Side-chain swaps in a minibinder for a bacterial immunity protein

The target is a contact-dependent growth inhibition system immunity protein from Nocardiopsaceae.

Target sequence: METPEEKYKNLSYLFNCYLHQDWTIEGENLSEVFDSSQALQNLSGGIQREAETLLAEEYDNQFLDDIFFGQWGAGYEPEADGLDDWQHVLKEIVRYCDRYTEVE

Starting binder sequence: MERDEEKVKKLDKILDKAMEAINRRKLKYNDVYRKRIEFIKKDLSDESGDLGTVIVMIADLLSDYRDYAAPDDPYYRIFNELLQEALDIRDN

This is the structural model for those sequences.
């Protein structure tokens, strides 16, 4: 039986290590956090795939709250980027990961 | 394909030294960096993970923590030396 941390290893890293309870030391918003970390940029492909997979499950916001806040200790909240819910946060993550995976 | 076991052991030792130094210092955000070290150590032990990415995670951690100290502070030198050790492993 695979835990959310095992199944979504790269997303878990993003939230545990960057979007934690003191996350604003890492950046003012999601974009700045990504831009501040070469490690996140290197992991962007895995983060994007995991975010897309999680979106496809169509979990409600309470279930996502339990993962992000409860299991991964997120301090970041969707409102920090003017977003309505975790579904919108995941869509933004997918979009930002495009910036680091489209180099030709 | 097997990871370079010698590099893994050297990197784990760098993380141990970083943890020891963090534990001796009273910085407000020490818990953030302890948790990051623990996460990286778990990823370092994962035989399927990319060692190059792990080294980048370590370098980011070390340089970020180093910068809480002024350049003439002993903690700046400690973490800057650990950073150079990690980068040397990357390049060799």
């Amino acid at each position: 039986m695979e835990t959310p941390e095992e199944k979504y290893k790269n997303l878990s890293y993003l939230f545990n290590c960057y979007l934690h309870q003191d996350w604003t030391i890492e950046g003012e918003n999601l974009s700045e956090v990504f831009d501040s970390s070469q490690a996140l940029q290197n992991l962007s492909g895995g983060i994007q795939r995991e975010a897309e997979t999680l979106l496809a499950e169509e979990y409600d916001n309470q279930f996502l709250d339990d993962i992000f806040f409860g299991q991964w200790g997120a301090g970041y909240e969707p409102e920090a980027d003017g977003l309505d819910d975790w579904q919108h946060v995941l869509k933004e993550i997918v979009r930002y990961c495009d910036r680091y995976t489209e180099v030709e | 394909m097997e990871r370079d076991e010698e590099k893994v052991k050297k990197l784990d030792k760098i993380l141990d030294k970083a943890m020891e130094a963090i534990n001796r210092r009273k910085l407000k955000y020490n818990d953030v960096y302890r948790k990051r070290i623990e996460f990286i150590k778990k990823d370092l032990s994962d035989e399927s993970g990319d060692l190059g990415t792990v080294i980048v995670m370590i370098a980011d951690l070390l340089s970020d923590y180093r910068d809480y100290a002024a350049p003439d502070d002993p903690y700046y030198r400690i973490f800057n030396e650990l950073l150079q050790e990690a980068l040397d492993i990357r390049d060799n």

All structures and binding changes here are computed predictions, not experimental observations.

Q: What happens with Met57Trp, in the binder's third helix?

A: The variant ranks worse, so the starting design remains the running best. Met57 packs against target Tyr13 and Leu43, whereas tryptophan trades Leu43 for Lys9. Binder Arg36 and Asp60 gain hydrogen bonds to target Tyr13, but Arg36 loses its links to the target's Cys17 backbone, Tyr18 and Glu26. The bulky ring may disturb the fit beyond its own site.

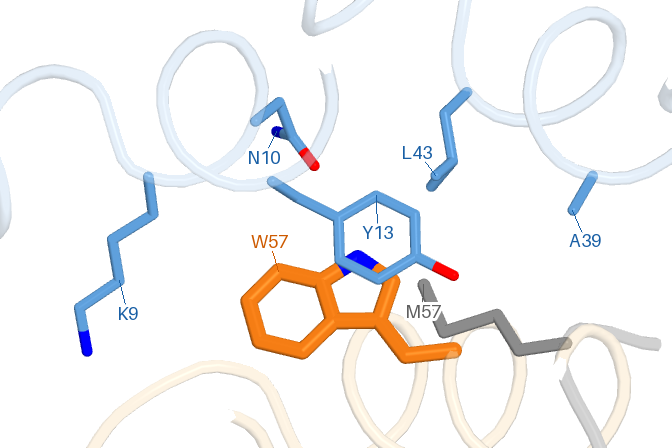
Met57Trp near target Lys9, Tyr13 and Leu43, with the old side chain gray, the new one orange and target residues blue. Only one of the repeated predictions is pictured each time, with dashes for its possible hydrogen bonds; the text counts only contacts that most of the models share.

Q: How does Phe39Asn, in the second helix, fare?

A: It is expected to reduce affinity sharply and is dropped. Phe39 lies across target Ser12, Tyr13, Asn16 and Cys17. With a small, polar asparagine there, no reliable bound arrangement is predicted, suggesting that the ring anchors the interface.

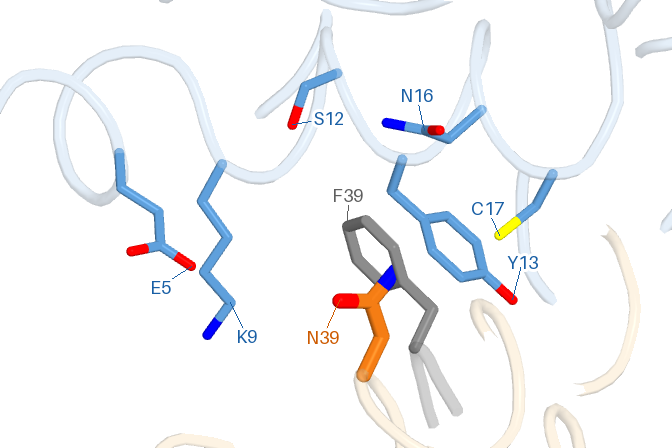
Phe39Asn beside target Ser12, Tyr13, Asn16 and Cys17.

Q: What about Glu20Asp + Arg24Lys + Tyr68Leu?

A: The ranking is essentially unchanged, and the starting design stays. Binder positions 20 and 24, in the first helix, make no lasting target contact before or after. Tyr68, in the third, only grazes target Ile25, and leucine gives up that touch at no apparent cost.

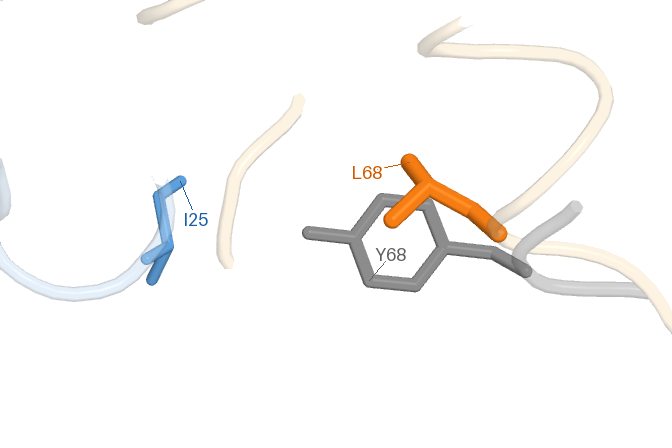
Tyr68Leu near target Ile25.

Q: What does Asp60Glu do in the third helix?

A: This swap ranks better and gives a new running best. Asp60 hydrogen-bonds to target Ser37. Glutamate keeps that bond, packs against the serine, and adds hydrogen bonds to target Tyr18 and the Ala39 backbone. The charge is the same, so the extra methylene probably helps by bringing the carboxylate within reach of more donors.

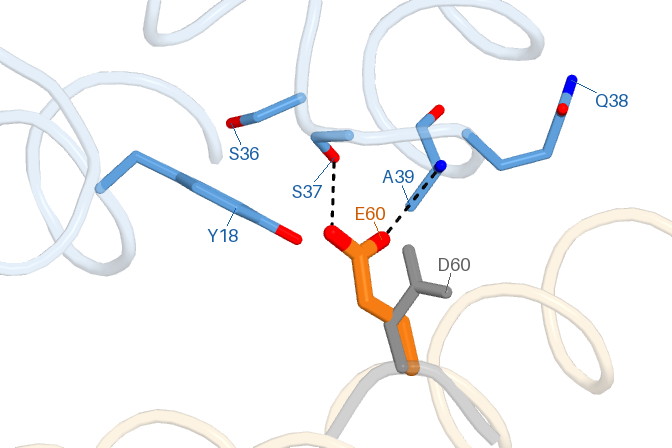
Asp60Glu with target Tyr18, Ser37 and Ala39.

Q: How does Tyr29His + Glu60Gln compare with the running best?

A: It ranks worse and is set aside. In a binder loop, His29 keeps tyrosine's packing on target Ile25 but loses Asp22. Gln60 bonds to the target backbone at Gln38 and Ala39, but no longer to Tyr18 or Ser37, perhaps because a neutral amide is a weaker acceptor. Binder Lys35 also lets go of target Asn16. Either swap could be responsible.

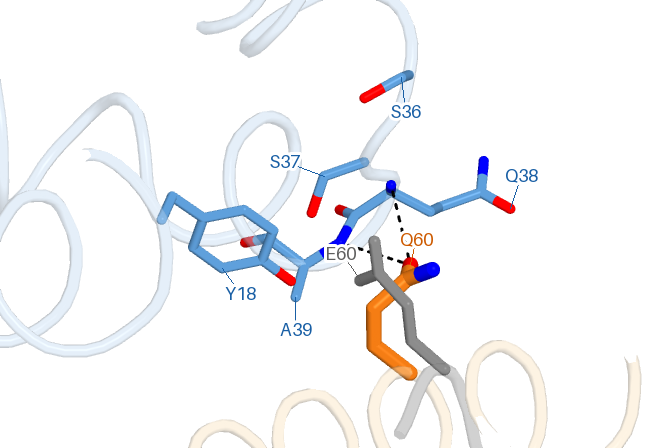
Glu60Gln with target Tyr18, Ser37, Gln38 and Ala39.

Q: What follows from Asp64Lys, further along the third helix?

A: Predicted affinity holds about steady, and the swap is not kept. Asp64 sits near the like-charged target Glu26, and lysine turns that pairing into a salt bridge. Binder Glu60 also gains a bond to the target's Gln38 backbone. These seemingly favorable contacts do not explain the flat result.

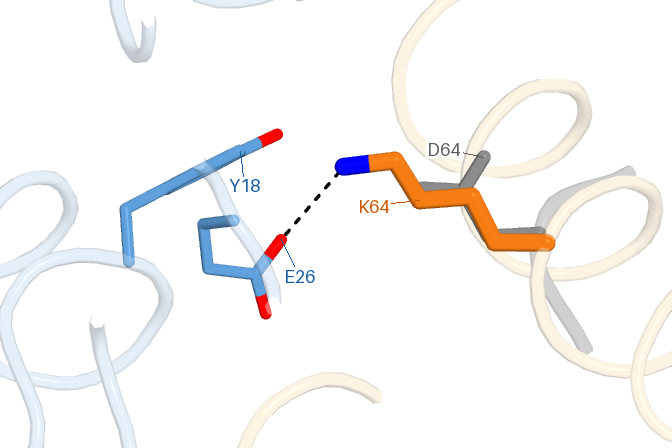
Asp64Lys near target Tyr18 and Glu26.

Q: Where does Arg34Met + Arg36His, both in the second helix, land?

A: It ranks better, and both swaps join the running best. Position 34 has no lasting target contact either way. His36 gives up arginine's salt bridge to target Glu26 and its bond to the Cys17 backbone, but still packs on Cys17 and Tyr18, and now packs against and hydrogen-bonds to Tyr13. Binder Glu60 gains contact with target Gln38, while salt bridges to target Glu5 and Lys9 disappear. A compact ring may suit this aromatic patch, though neither swap is tested alone.

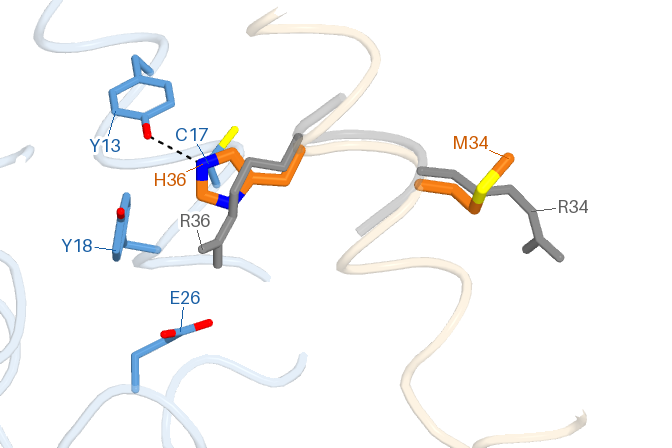
Arg36His and Arg34Met, with target Tyr13, Cys17, Tyr18 and Glu26.

Q: What is the effect of Val32Leu + Leu61Met?

A: The pair is expected to enhance affinity and is carried forward. In the second helix, Val32 packs on target His20, and the longer leucine reaches Cys17 too. Position 61, in the third helix, stays out of steady contact. Binder His36 exchanges target Tyr13 for a bond to the Cys17 backbone, Phe39 picks up target Ser12, and Asp43 regains its salt bridge to target Lys9. Fuller packing at position 32 is a plausible cause, but Met61 may contribute.

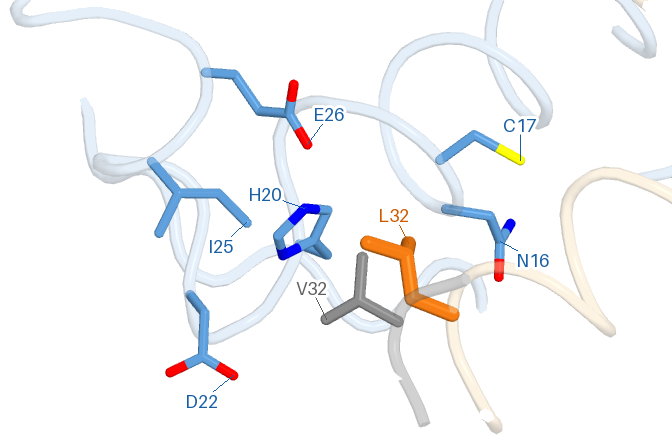
Val32Leu beside target Cys17 and His20.

Q: How does Tyr29Leu + His36Lys + Asp43Glu turn out?

A: This variant ranks far worse and is discarded. Leu29 touches target Ile25 but not Asp22. Lys36 keeps only its packing on target Cys17, losing the backbone bond and Tyr18. Glu43, in the second helix, preserves the salt bridge to target Lys9, while binder Asp64 again sits near target Glu26. Removing the two rings probably matters most, but the swaps cannot be separated.

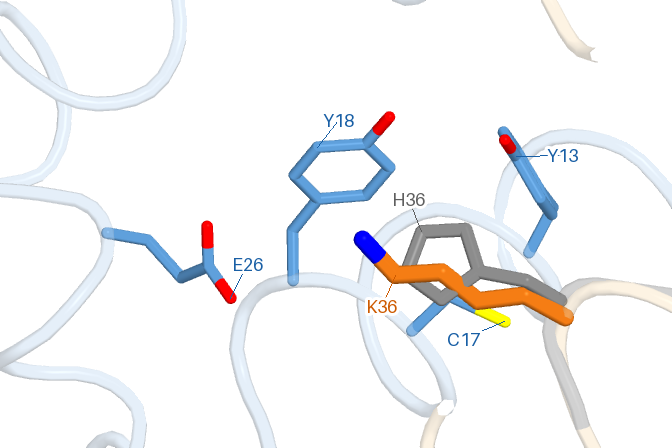
His36Lys with target Tyr13, Cys17, Tyr18 and Glu26.

Q: What comes of Lys10Gln + Glu85Gln?

A: The ranking barely moves, and the running best stands. These binder positions, in the first and fourth helices, have no steady target contact whether charged or neutral.

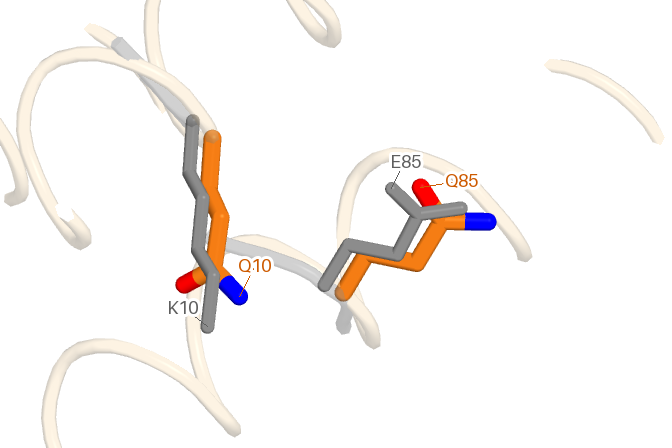
Lys10Gln and Glu85Gln, with no target residue close enough to draw.

Q: And Leu32Ile + Glu38Asp, both in the second helix?

A: A large reduction in affinity is predicted, so neither is kept. Ile32 holds target His20 but loses Cys17. Like valine, it branches next to the backbone, which may limit its reach and suits a helix less well than leucine does. Neither acid at binder position 38 makes a lasting target contact, but aspartate is a poor helix former and could share the blame.

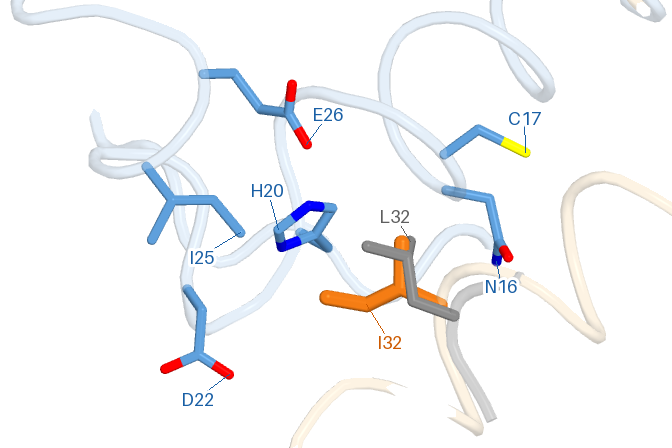
Leu32Ile beside target Cys17 and His20.

Q: What does Glu20Asp + Glu38Arg + Asp64Lys do?

A: It ranks better, and all three swaps enter the running best. Asp20 stays clear of the target. Arg38 forms a salt bridge to target Glu5, which binder Phe39 now also touches, and Lys64 pairs with target Glu26. Variants carrying Glu20Asp or Asp64Lys made little difference earlier, which points toward Arg38. Those had different backgrounds, however, so the gain belongs to the combination.

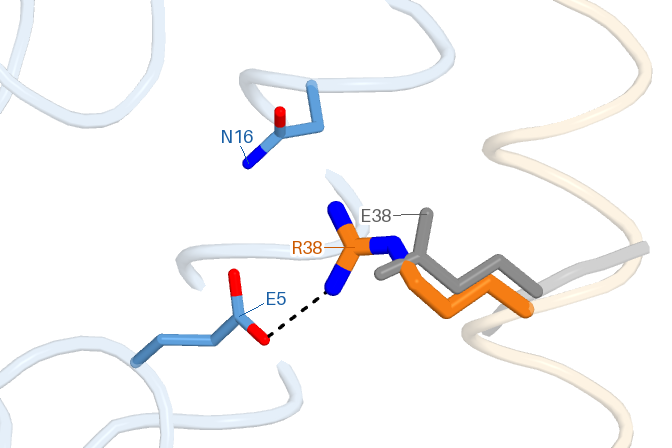
Glu38Arg with target Glu5 and Asn16.

Q: How about Glu6Lys + Lys13Val, in the first helix?

A: The variant ranks about level and is not adopted. Neither binder position engages the target before or after, which probably explains why reversing one charge and removing another does so little.

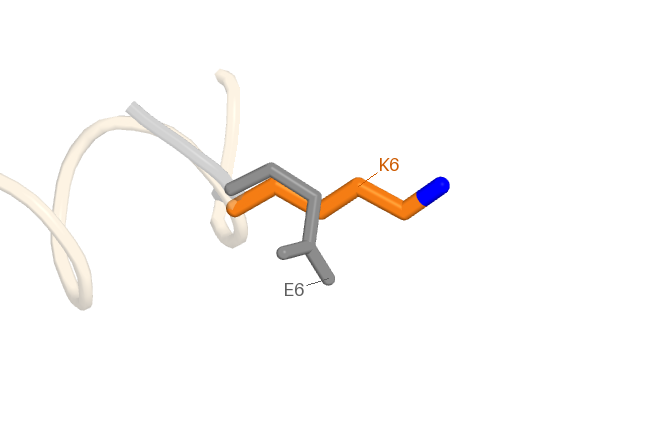
Glu6Lys, with no target residue near enough to show.

Q: What happens with Val56Phe + Glu60Lys, in the third helix?

A: It ranks much worse, leaving the running best in place. Phe56 packs on target Gln38 and Ala39, as valine does, so its bulk finds no new partner. Lys60 loses glutamate's hydrogen bonds to target Tyr18, Ser37 and the Gln38 backbone, and bonds to the Ser36 backbone instead. Putting a donor where an acceptor fits is a likely cause, though crowding by Phe56 could add to it.

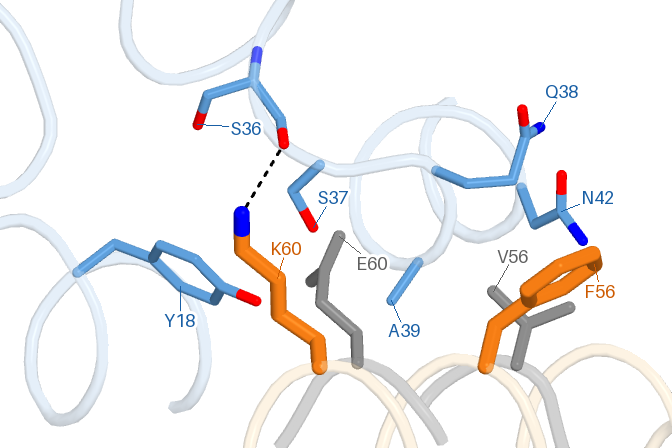
Glu60Lys and Val56Phe with target Tyr18, Ser36, Ser37, Gln38 and Ala39.

Q: How does Phe39Leu + Lys64Phe compare?

A: The pair is expected to reduce affinity greatly and is dropped. Leu39 keeps target Glu5, Tyr13 and Asn16 but loses Ser12 and Cys17. Phe64 replaces the salt bridge with packing on target Tyr18 and Glu26. Binder Leu32 and His36 also lose links to target Cys17, with His36 turning toward Tyr13, and binder Tyr29 leaves target Ile25. Taken with Phe39Asn, this suggests that position 39 needs a broad ring, although Phe64 may also hurt.

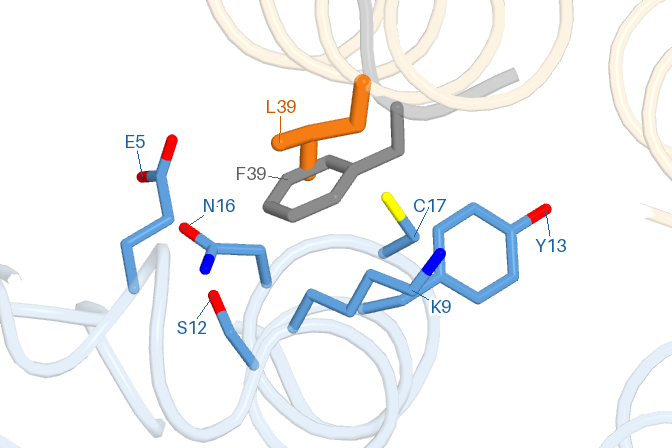
Phe39Leu with target Glu5, Ser12, Tyr13, Asn16 and Cys17.

Q: What is the result of Lys10Gln + Lys17Asp?

A: The ranking stays much the same, and so does the running best. Both positions lie in the binder's first helix, without steady target contact. Binder Tyr29 loses a hydrogen bond to target Asp22 with no evident penalty.

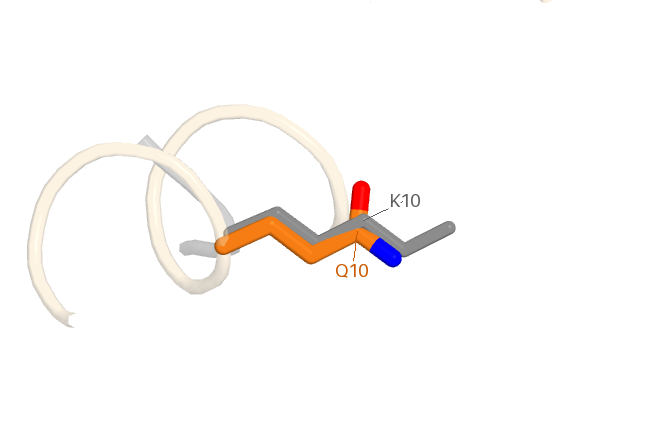
Lys10Gln, with no target residue in drawing range.

The best design overall carries Glu20Asp + Val32Leu + Arg34Met + Arg36His + Glu38Arg + Asp60Glu + Leu61Met + Asp64Lys. It ranks far better than the start, and its interface is predicted with confidence.

Final binder sequence: MERDEEKVKKLDKILDKAMDAINRRKLKYNDLYMKHIRFIKKDLSDESGDLGTVIVMIAEMLSKYRDYAAPDDPYYRIFNELLQEALDIRDN

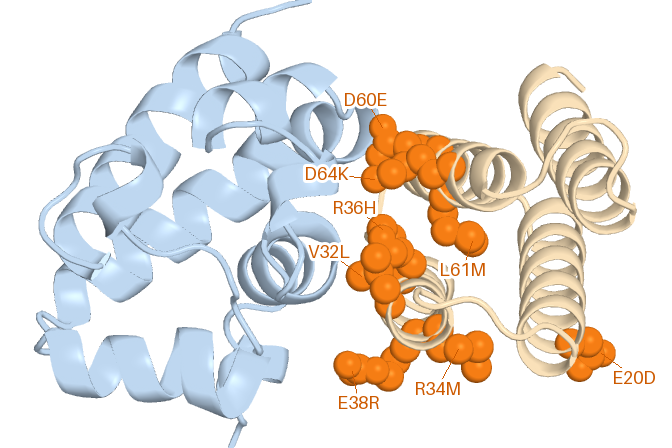
The final complex, with the target pale blue, the binder pale orange and side chains that differ from the start as orange spheres.

The predictions favor an interface carried by the binder's second and third helices. Around target Tyr13, Cys17, Tyr18 and His20, they favor phenylalanine at binder position 39, histidine at 36 and leucine at 32. Position 60 does best with glutamate, an acceptor long enough to reach target Tyr18, Ser37 and the neighboring backbone. Binder Met57 against target Tyr13 and Leu43, Val56 against Gln38 and Ala39, and Tyr29 against Asp22 and Ile25 complete the main packing.

Complementary charges surround this core, with binder Arg38 and Lys42 facing target Glu5, Asp43 and Asp46 facing Lys9, Lys28 facing Asp22, and Lys64 facing Glu26. An added salt bridge alone does not guarantee a better ranking, and the tested first- and fourth-helix positions appear tolerant.

The predictions most clearly disfavor a small polar residue at binder position 39 and tryptophan at 57. On evidence from combined swaps, they also argue against leucine at 39, isoleucine at 32, replacing the rings at 29 and 36, and removing or reversing the negative charge at 60.